Student: A tryptophan on a loop, right beside a cysteine, stands out at this site. What protein does it belong to?

Tutor: The target is a thiol-disulfide isomerase, or thioredoxin, from Actinomycetes, paired here with a 76-residue minibinder. All structures and binding outcomes we discuss are computed, and none comes from a measurement.

Student: Here is the target sequence: MTIVPAEQRRSAPELAGETLDGAPLTTADFPGQLLVLNVWGSWCAPCRSEAPALVEAAAQLPGVQFIGINTRDLNPAPAQAFVRAFDIPYPNIYDPDGALLLEFGQLPPKAIPSTLVIDSEGRVAARILGETTASTLVGIIEDVTAAE

The starting binder reads: GPEMIELNLAEAREMVESMFAYIRDNLGDPTLEEVNARFQRDMEDYEPYIDPAIIAAMRRFMPEVLRAAAEAEANQ

Computed backbone of the complex, before any changes:
Amino acid sequence: MTIVPAEQRRSAPELAGETLDGAPLTTADFPGQLLVLNVWGSWCAPCRSEAPALVEAAAQLPGVQFIGINTRDLNPAPAQAFVRAFDIPYPNIYDPDGALLLEFGQLPPKAIPSTLVIDSEGRVAARILGETTASTLVGIIEDVTAAE
Amino acid sequence: GPEMIELNLAEAREMVESMFAYIRDNLGDPTLEEVNARFQRDMEDYEPYIDPAIIAAMRRFMPEVLRAAAEAEANQ
Repeated sequence: MTIVPAEQRRSAPELAGETLDGAPLTTADFPGQLLVLNVWGSWCAPCRSEAPALVEAAAQLPGVQFIGINTRDLNPAPAQAFVRAFDIPYPNIYDPDGALLLEFGQLPPKAIPSTLVIDSEGRVAARILGETTASTLVGIIEDVTAAE
Repeated sequence: GPEMIELNLAEAREMVESMFAYIRDNLGDPTLEEVNARFQRDMEDYEPYIDPAIIAAMRRFMPEVLRAAAEAEANQ
């Protein structure tokens, strides 16, 4: 886990695509909000294990926009089933071949699951490689908010 | 609470193929036996969330995927 001090943060590039349901979505649509980007796949056992914690964190952080990045699911249907099974309350950008994450360039392509926190000024504020917990994520958001 | 991940057989096969590709890429040049061992461990995590008949089908799909991969390597 890496938390970036405010003076060292760099702007994240835009991540844009279509949701699992085909609607357009871009991280640029949420100016002034903290973003939590979570990289996952329906095929990813640690991602399944982590999902309830992300749902809980999203419920505790209503002012923060969560966005899933569904990666390396060759068809959206298993990912949609996953979203329904865990009642994931936030939109998920579809990245079937991993090209969007590669172009985004902010996370190691093989570190799945992973989570990126973007601050209210659009800068990368934290990276979590591997599973996270609701308490860890809430604590990170509190630290990022306090440093602003 | 968590609900069942509802898959038909075609979707379950696609999921197994995605699991194979991810495990192979993440284990640092693994043997096909090592890929299968990790797959079987990962399937234990899904058993409470996927219909047992679909779990059984997924476990049968992996030998087919491994055989196809072995044939592809032999033909290179």

What does M15H do in the binder's first helix?

Tutor: It is predicted to destabilize the complex severely. M15 rests against that tryptophan, target W43, whereas the mutant has no reliable placement. A rigid, polar ring probably substitutes poorly for a flexible, nonpolar chain. The starting design remains the running best.

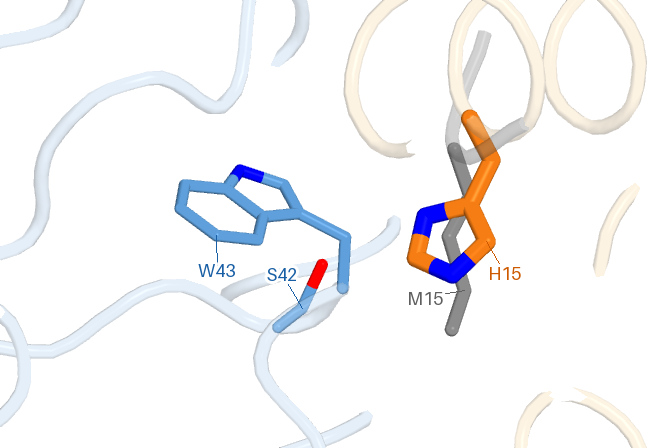
Binder M15H is shown near target S42 and W43, with the old side chain gray, the new one orange and target residues blue. Only one of the repeated predictions is pictured each time, with dashes for its possible hydrogen bonds; a bond that most other predictions lack is treated as absent in the text.

Student: What about N26Q, farther along that helix?

Tutor: This mutant is predicted to bind more tightly and becomes the running best. N26 only grazes target K110, while Q26 hydrogen-bonds to its backbone, plausibly because the extra methylene brings the amide within reach. The gain comes despite binder E14 and D45 losing their packing against target N75 and A45, respectively.

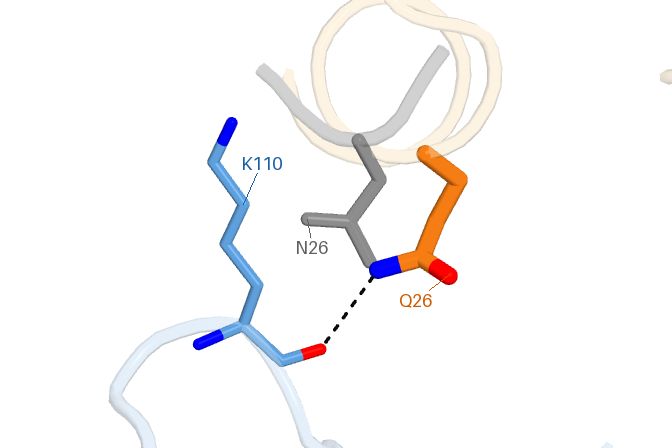
Binder N26Q is shown beside target K110.

Student: And Y46R, in the second helix?

Tutor: That is predicted to be very harmful, so tyrosine stays. Y46 lies against target A45 and R48 and hydrogen-bonds to the backbone of the stretch from S42 to A45. With arginine, no convincing complex emerges. Losing the ring and bringing a positive charge near target R48 could both contribute.

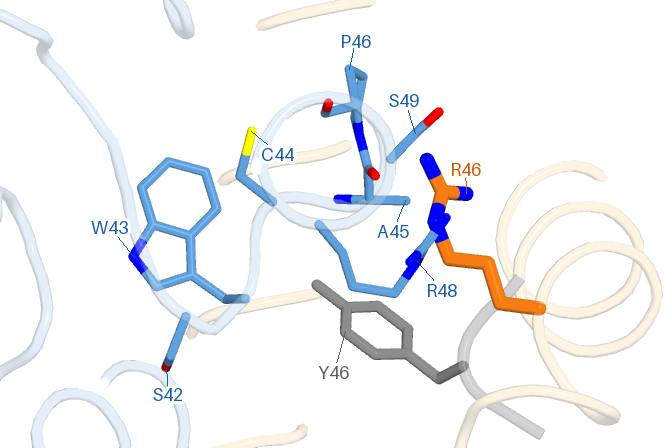
Binder Y46R is overlaid on the earlier pose, near target S42 through P46, R48 and S49.

Student: How does E11D fare in the first helix?

Tutor: It is expected to be a much weaker binder and is dropped. E11 touches target A77 and P78, while the aspartate mutant cannot be placed with confidence. The charge is unchanged, so the shorter chain may fail to reach that nonpolar patch.

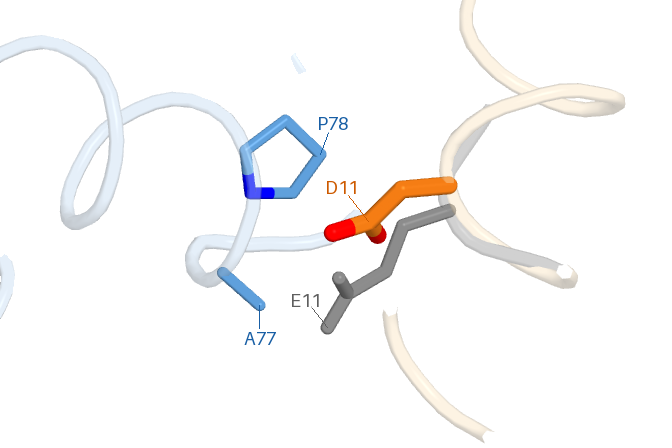
Binder E11D is overlaid on the earlier pose, beside target A77 and P78.

Student: What happens with I5S, in the loop before that helix?

Tutor: The substitution is predicted to destabilize the complex greatly, and I5 is retained. Isoleucine nestles against A81, F82, A85 and F86 on a target helix, but serine leaves the binding arrangement uncertain. A small, polar side chain probably covers too little of this hydrophobic surface.

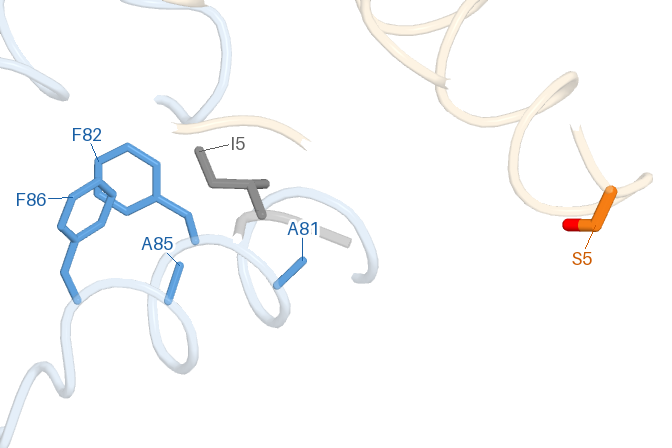
Binder I5S is overlaid on the earlier pose, with target A81, F82, A85 and F86.

Student: Back in the first helix, what does Y22N do?

Tutor: It is predicted to stabilize the complex, making N26Q/Y22N the running best. Y22 lies against target W43 and hydrogen-bonds to the backbone of I112. N22 keeps the tryptophan contact and engages target R72, packing against it and hydrogen-bonding to its backbone and side chain. A compact amide seems to suit this polar edge.

Other contacts shift too. Binder E3 meets target F86, binder E14 regains target N75, and binder M15 moves from target W43 to P78. Meanwhile, binder E11 loses target P78, and Q26 loses its bond to target K110.

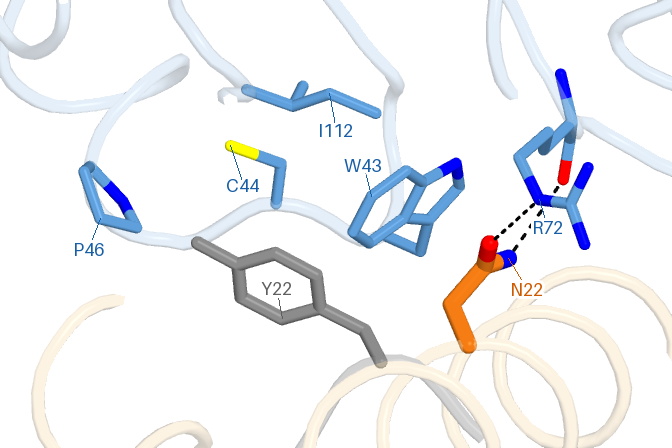
Binder Y22N is shown among target W43, C44, P46, R72 and I112.

Student: What about I5L in the loop?

Tutor: This mutant is predicted to bind far more weakly, so isoleucine stays. In the running best, I5 contacts target A81, A85 and F86, yet leucine yields no dependable pose. The two are alike in size and hydrophobicity, which suggests that branching matters, though the contacts do not show how.

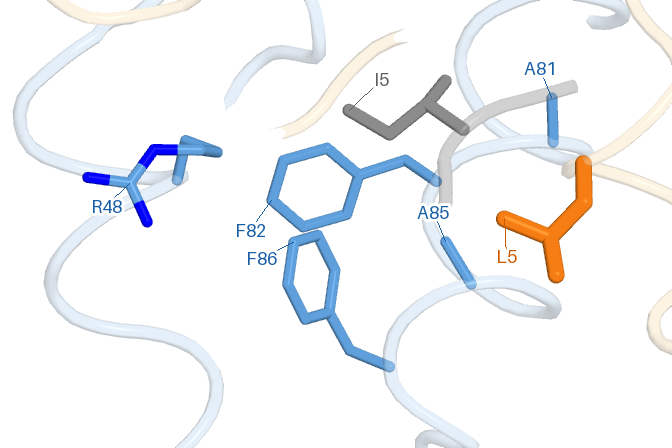
Binder I5L is overlaid on the earlier pose, near target R48, A81, F82, A85 and F86.

Student: How does M15Y turn out?

Tutor: It is predicted to be very harmful and is set aside. M15 now leans on target P78, and with tyrosine the binder has no well-defined position. The bulky ring may not fit where methionine can bend.

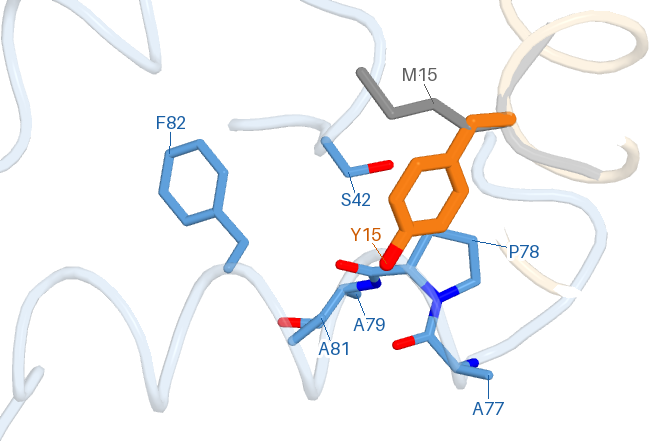
Binder M15Y is overlaid on the earlier pose, near target residues including A77, P78, A81 and F82.

Student: And M15S, with a small side chain?

Tutor: That mutant is also expected to be a far weaker binder, so M15 remains. No trustworthy pose results, and serine is probably too short to replace the packing against target P78. Together, histidine, tyrosine and serine suggest a need for flexible, nonpolar reach here.

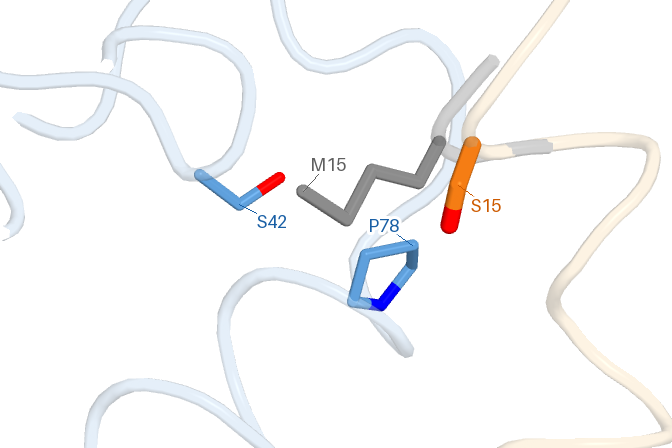
Binder M15S is overlaid on the earlier pose, with target S42 and P78.

Student: What does Y46A do in the second helix?

Tutor: It is predicted to destabilize the complex sharply and is not kept. Alanine lacks both the ring that meets target A45 and R48 and the hydroxyl available to the backbone of S42, C44 and A45. The mutant finds no reliable pose, as with arginine, so tyrosine's combination of packing and hydrogen bonding seems important.

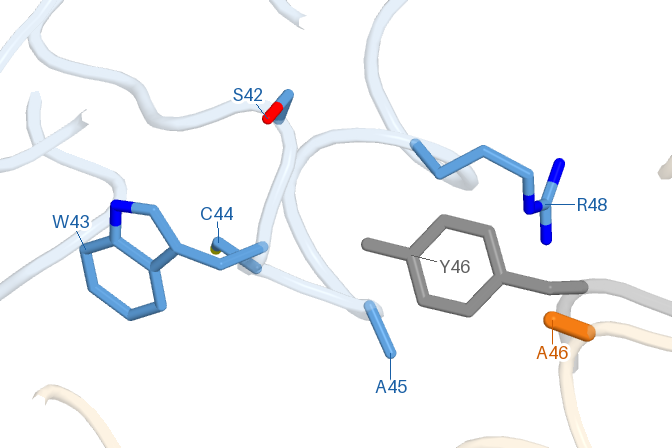
Binder Y46A is overlaid on the earlier pose, beside target S42 through A45 and R48.

Student: What about E14S in the first helix?

Tutor: This mutant is predicted to bind much more tightly, and E14S joins the running best. E14 presses against target N75, whereas S14 only brushes N75 and P78. Elsewhere, binder I5 regains target F82. Removing a long, charged side chain may let the binder settle better, but these modest contact changes do not fully explain so large a gain.

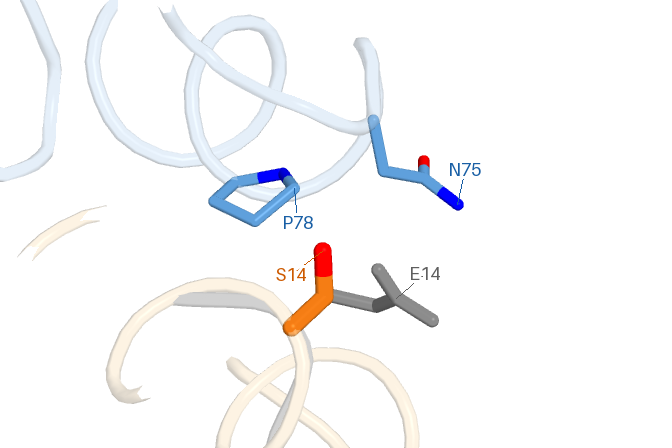
Binder E14S is shown beside target N75 and P78.

Student: How does Q26L compare?

Tutor: It is predicted to be harmless, with essentially no change, so the running best keeps Q26. Glutamine now only skims target W43, K110 and I112. Leucine packs against W43 and K110, and binder D25 gains a salt bridge to target R72. Added contacts evidently need not improve predicted binding.

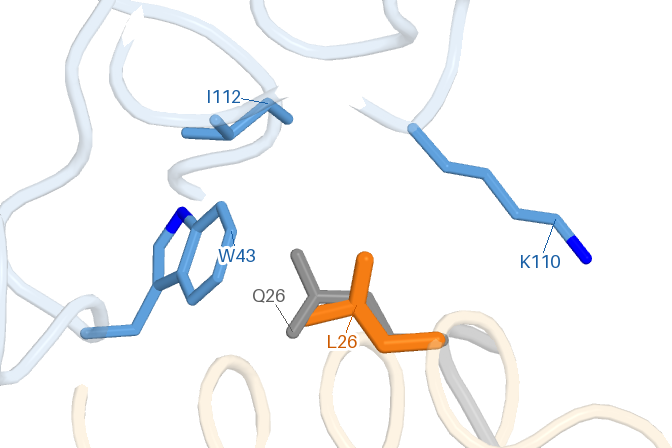
Binder Q26L is shown with target W43, K110 and I112.

Student: What happens with N22R?

Tutor: The mutant is expected to be a much weaker binder, and N22 stays. Asparagine sits against target W43 and R72 and hydrogen-bonds to the latter's backbone, while the mutant cannot be positioned reliably. Tyrosine is accommodated here in the starting design, so bulk alone is a less likely cause than a positive charge beside target R72.

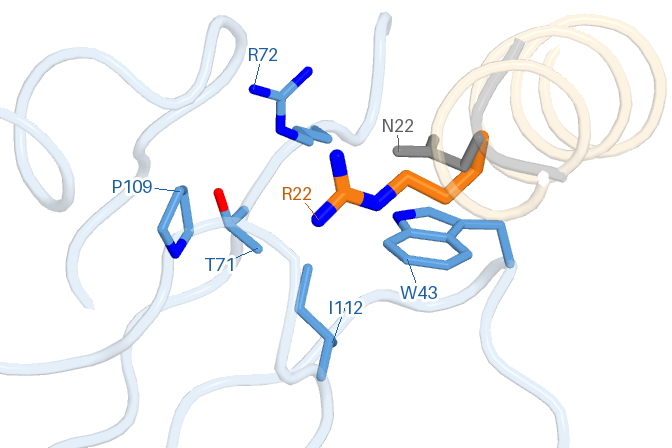
Binder N22R is overlaid on the earlier pose, among target W43, T71, R72, P109 and I112.

Student: And S18K, a helical turn earlier?

Tutor: It is predicted to be very harmful and is not carried forward. S18 tucks against target W43 and hydrogen-bonds to the backbone of L74. The mutant adopts a different pose, in which K18 packs against target E103 and forms a salt bridge with it. Lysine may be too long for the original spot, and the new ion pair apparently does not compensate.

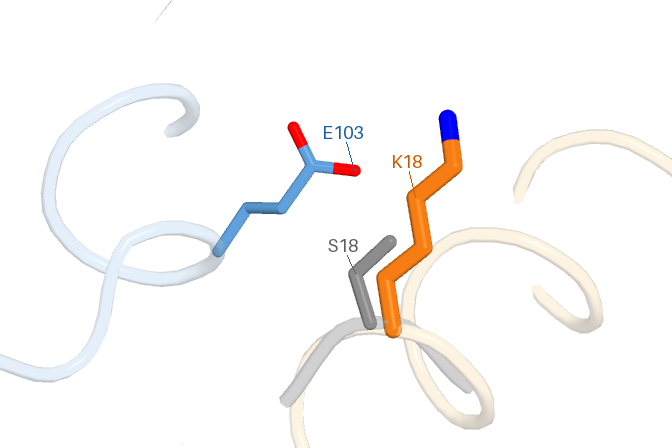
Binder S18K is shown beside target E103, with the earlier binder overlaid on the mutant's pose.

Student: What about the opposite charge, S18D?

Tutor: That mutant is predicted to bind far more weakly too, so serine is retained. No credible arrangement replaces the one with S18 against target W43 and L74. Charged aspartate cannot donate a hydrogen bond as serine can, and it is costly to bury. Both substitutions point toward a small, neutral side chain.

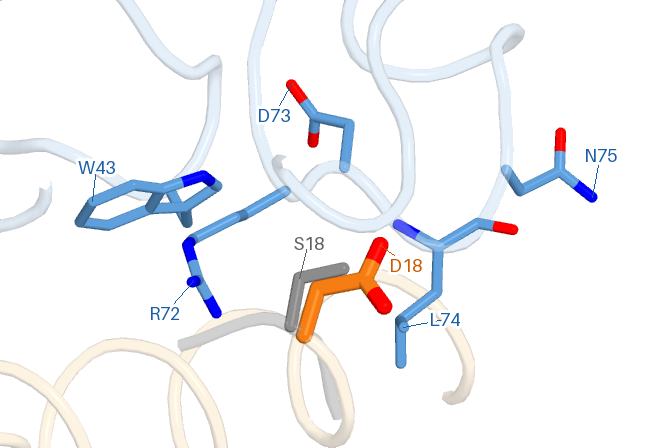
Binder S18D is overlaid on the earlier pose, near target W43 and R72 through N75.

Student: How does E11Q fare?

Tutor: It is predicted to destabilize the complex greatly, leaving the running best unchanged. E11 rests on target A77, but with glutamine the binder's placement is unresolved. That contact does not explain the loss, since the side chains are similar in length. Taken with E11D, it suggests that both reach and charge matter.

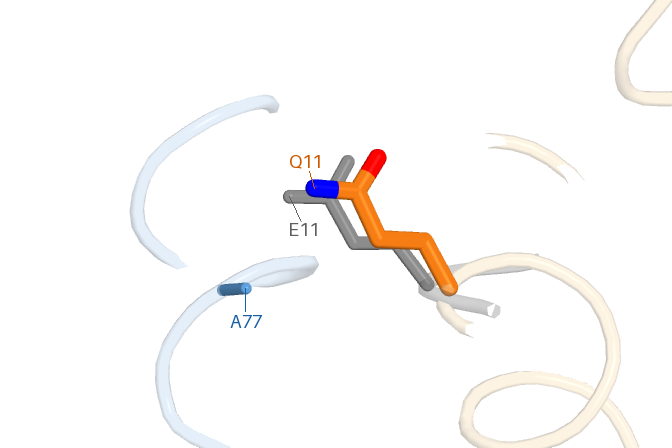
Binder E11Q is overlaid on the earlier pose, beside target A77.

Student: Which design comes out best overall?

Tutor: Y22N/N26Q/E14S, which is expected to be a much stronger binder than the start and has a confidently predicted interface. Its sequence is: GPEMIELNLAEARSMVESMFANIRDQLGDPTLEEVNARFQRDMEDYEPYIDPAIIAAMRRFMPEVLRAAAEAEANQ

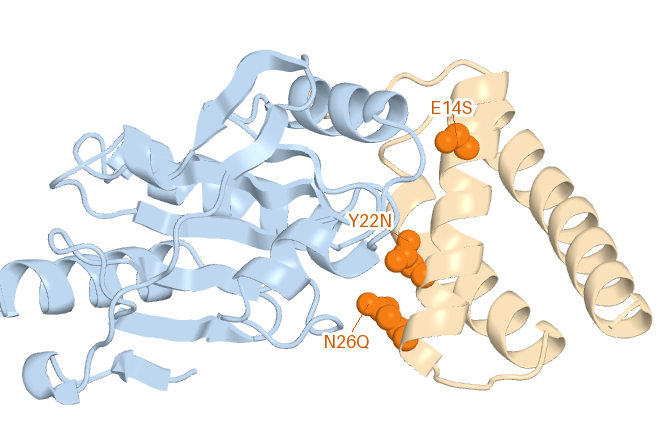
The whole complex shows the target in pale blue and the binder in pale orange, with binder S14, N22 and Q26 as orange spheres.

Student: So what does this target want from a binder?

Tutor: Along the target helix from A77 to F86, the predictions favor isoleucine at binder position 5, glutamate at 11 and flexible, nonpolar methionine at 15. Around target W43, they favor a small hydroxyl at binder position 18 and a compact amide at 22, which bond to the backbone of target L74 and R72. Binder M19 also touches W43, though no mutant tests it. On the second helix, they favor tyrosine at 46, packing against target A45 and R48 while bonding to the nearby backbone.

At the margins, the predictions prefer serine to glutamate at binder position 14, and accept glutamine or leucine at 26. They disfavor charges at 18, arginine at 22 or 46, rings at 15, and small replacements at 5, 15 or 46. Even substitutions as conservative as I5L, E11D and E11Q are predicted to be very harmful.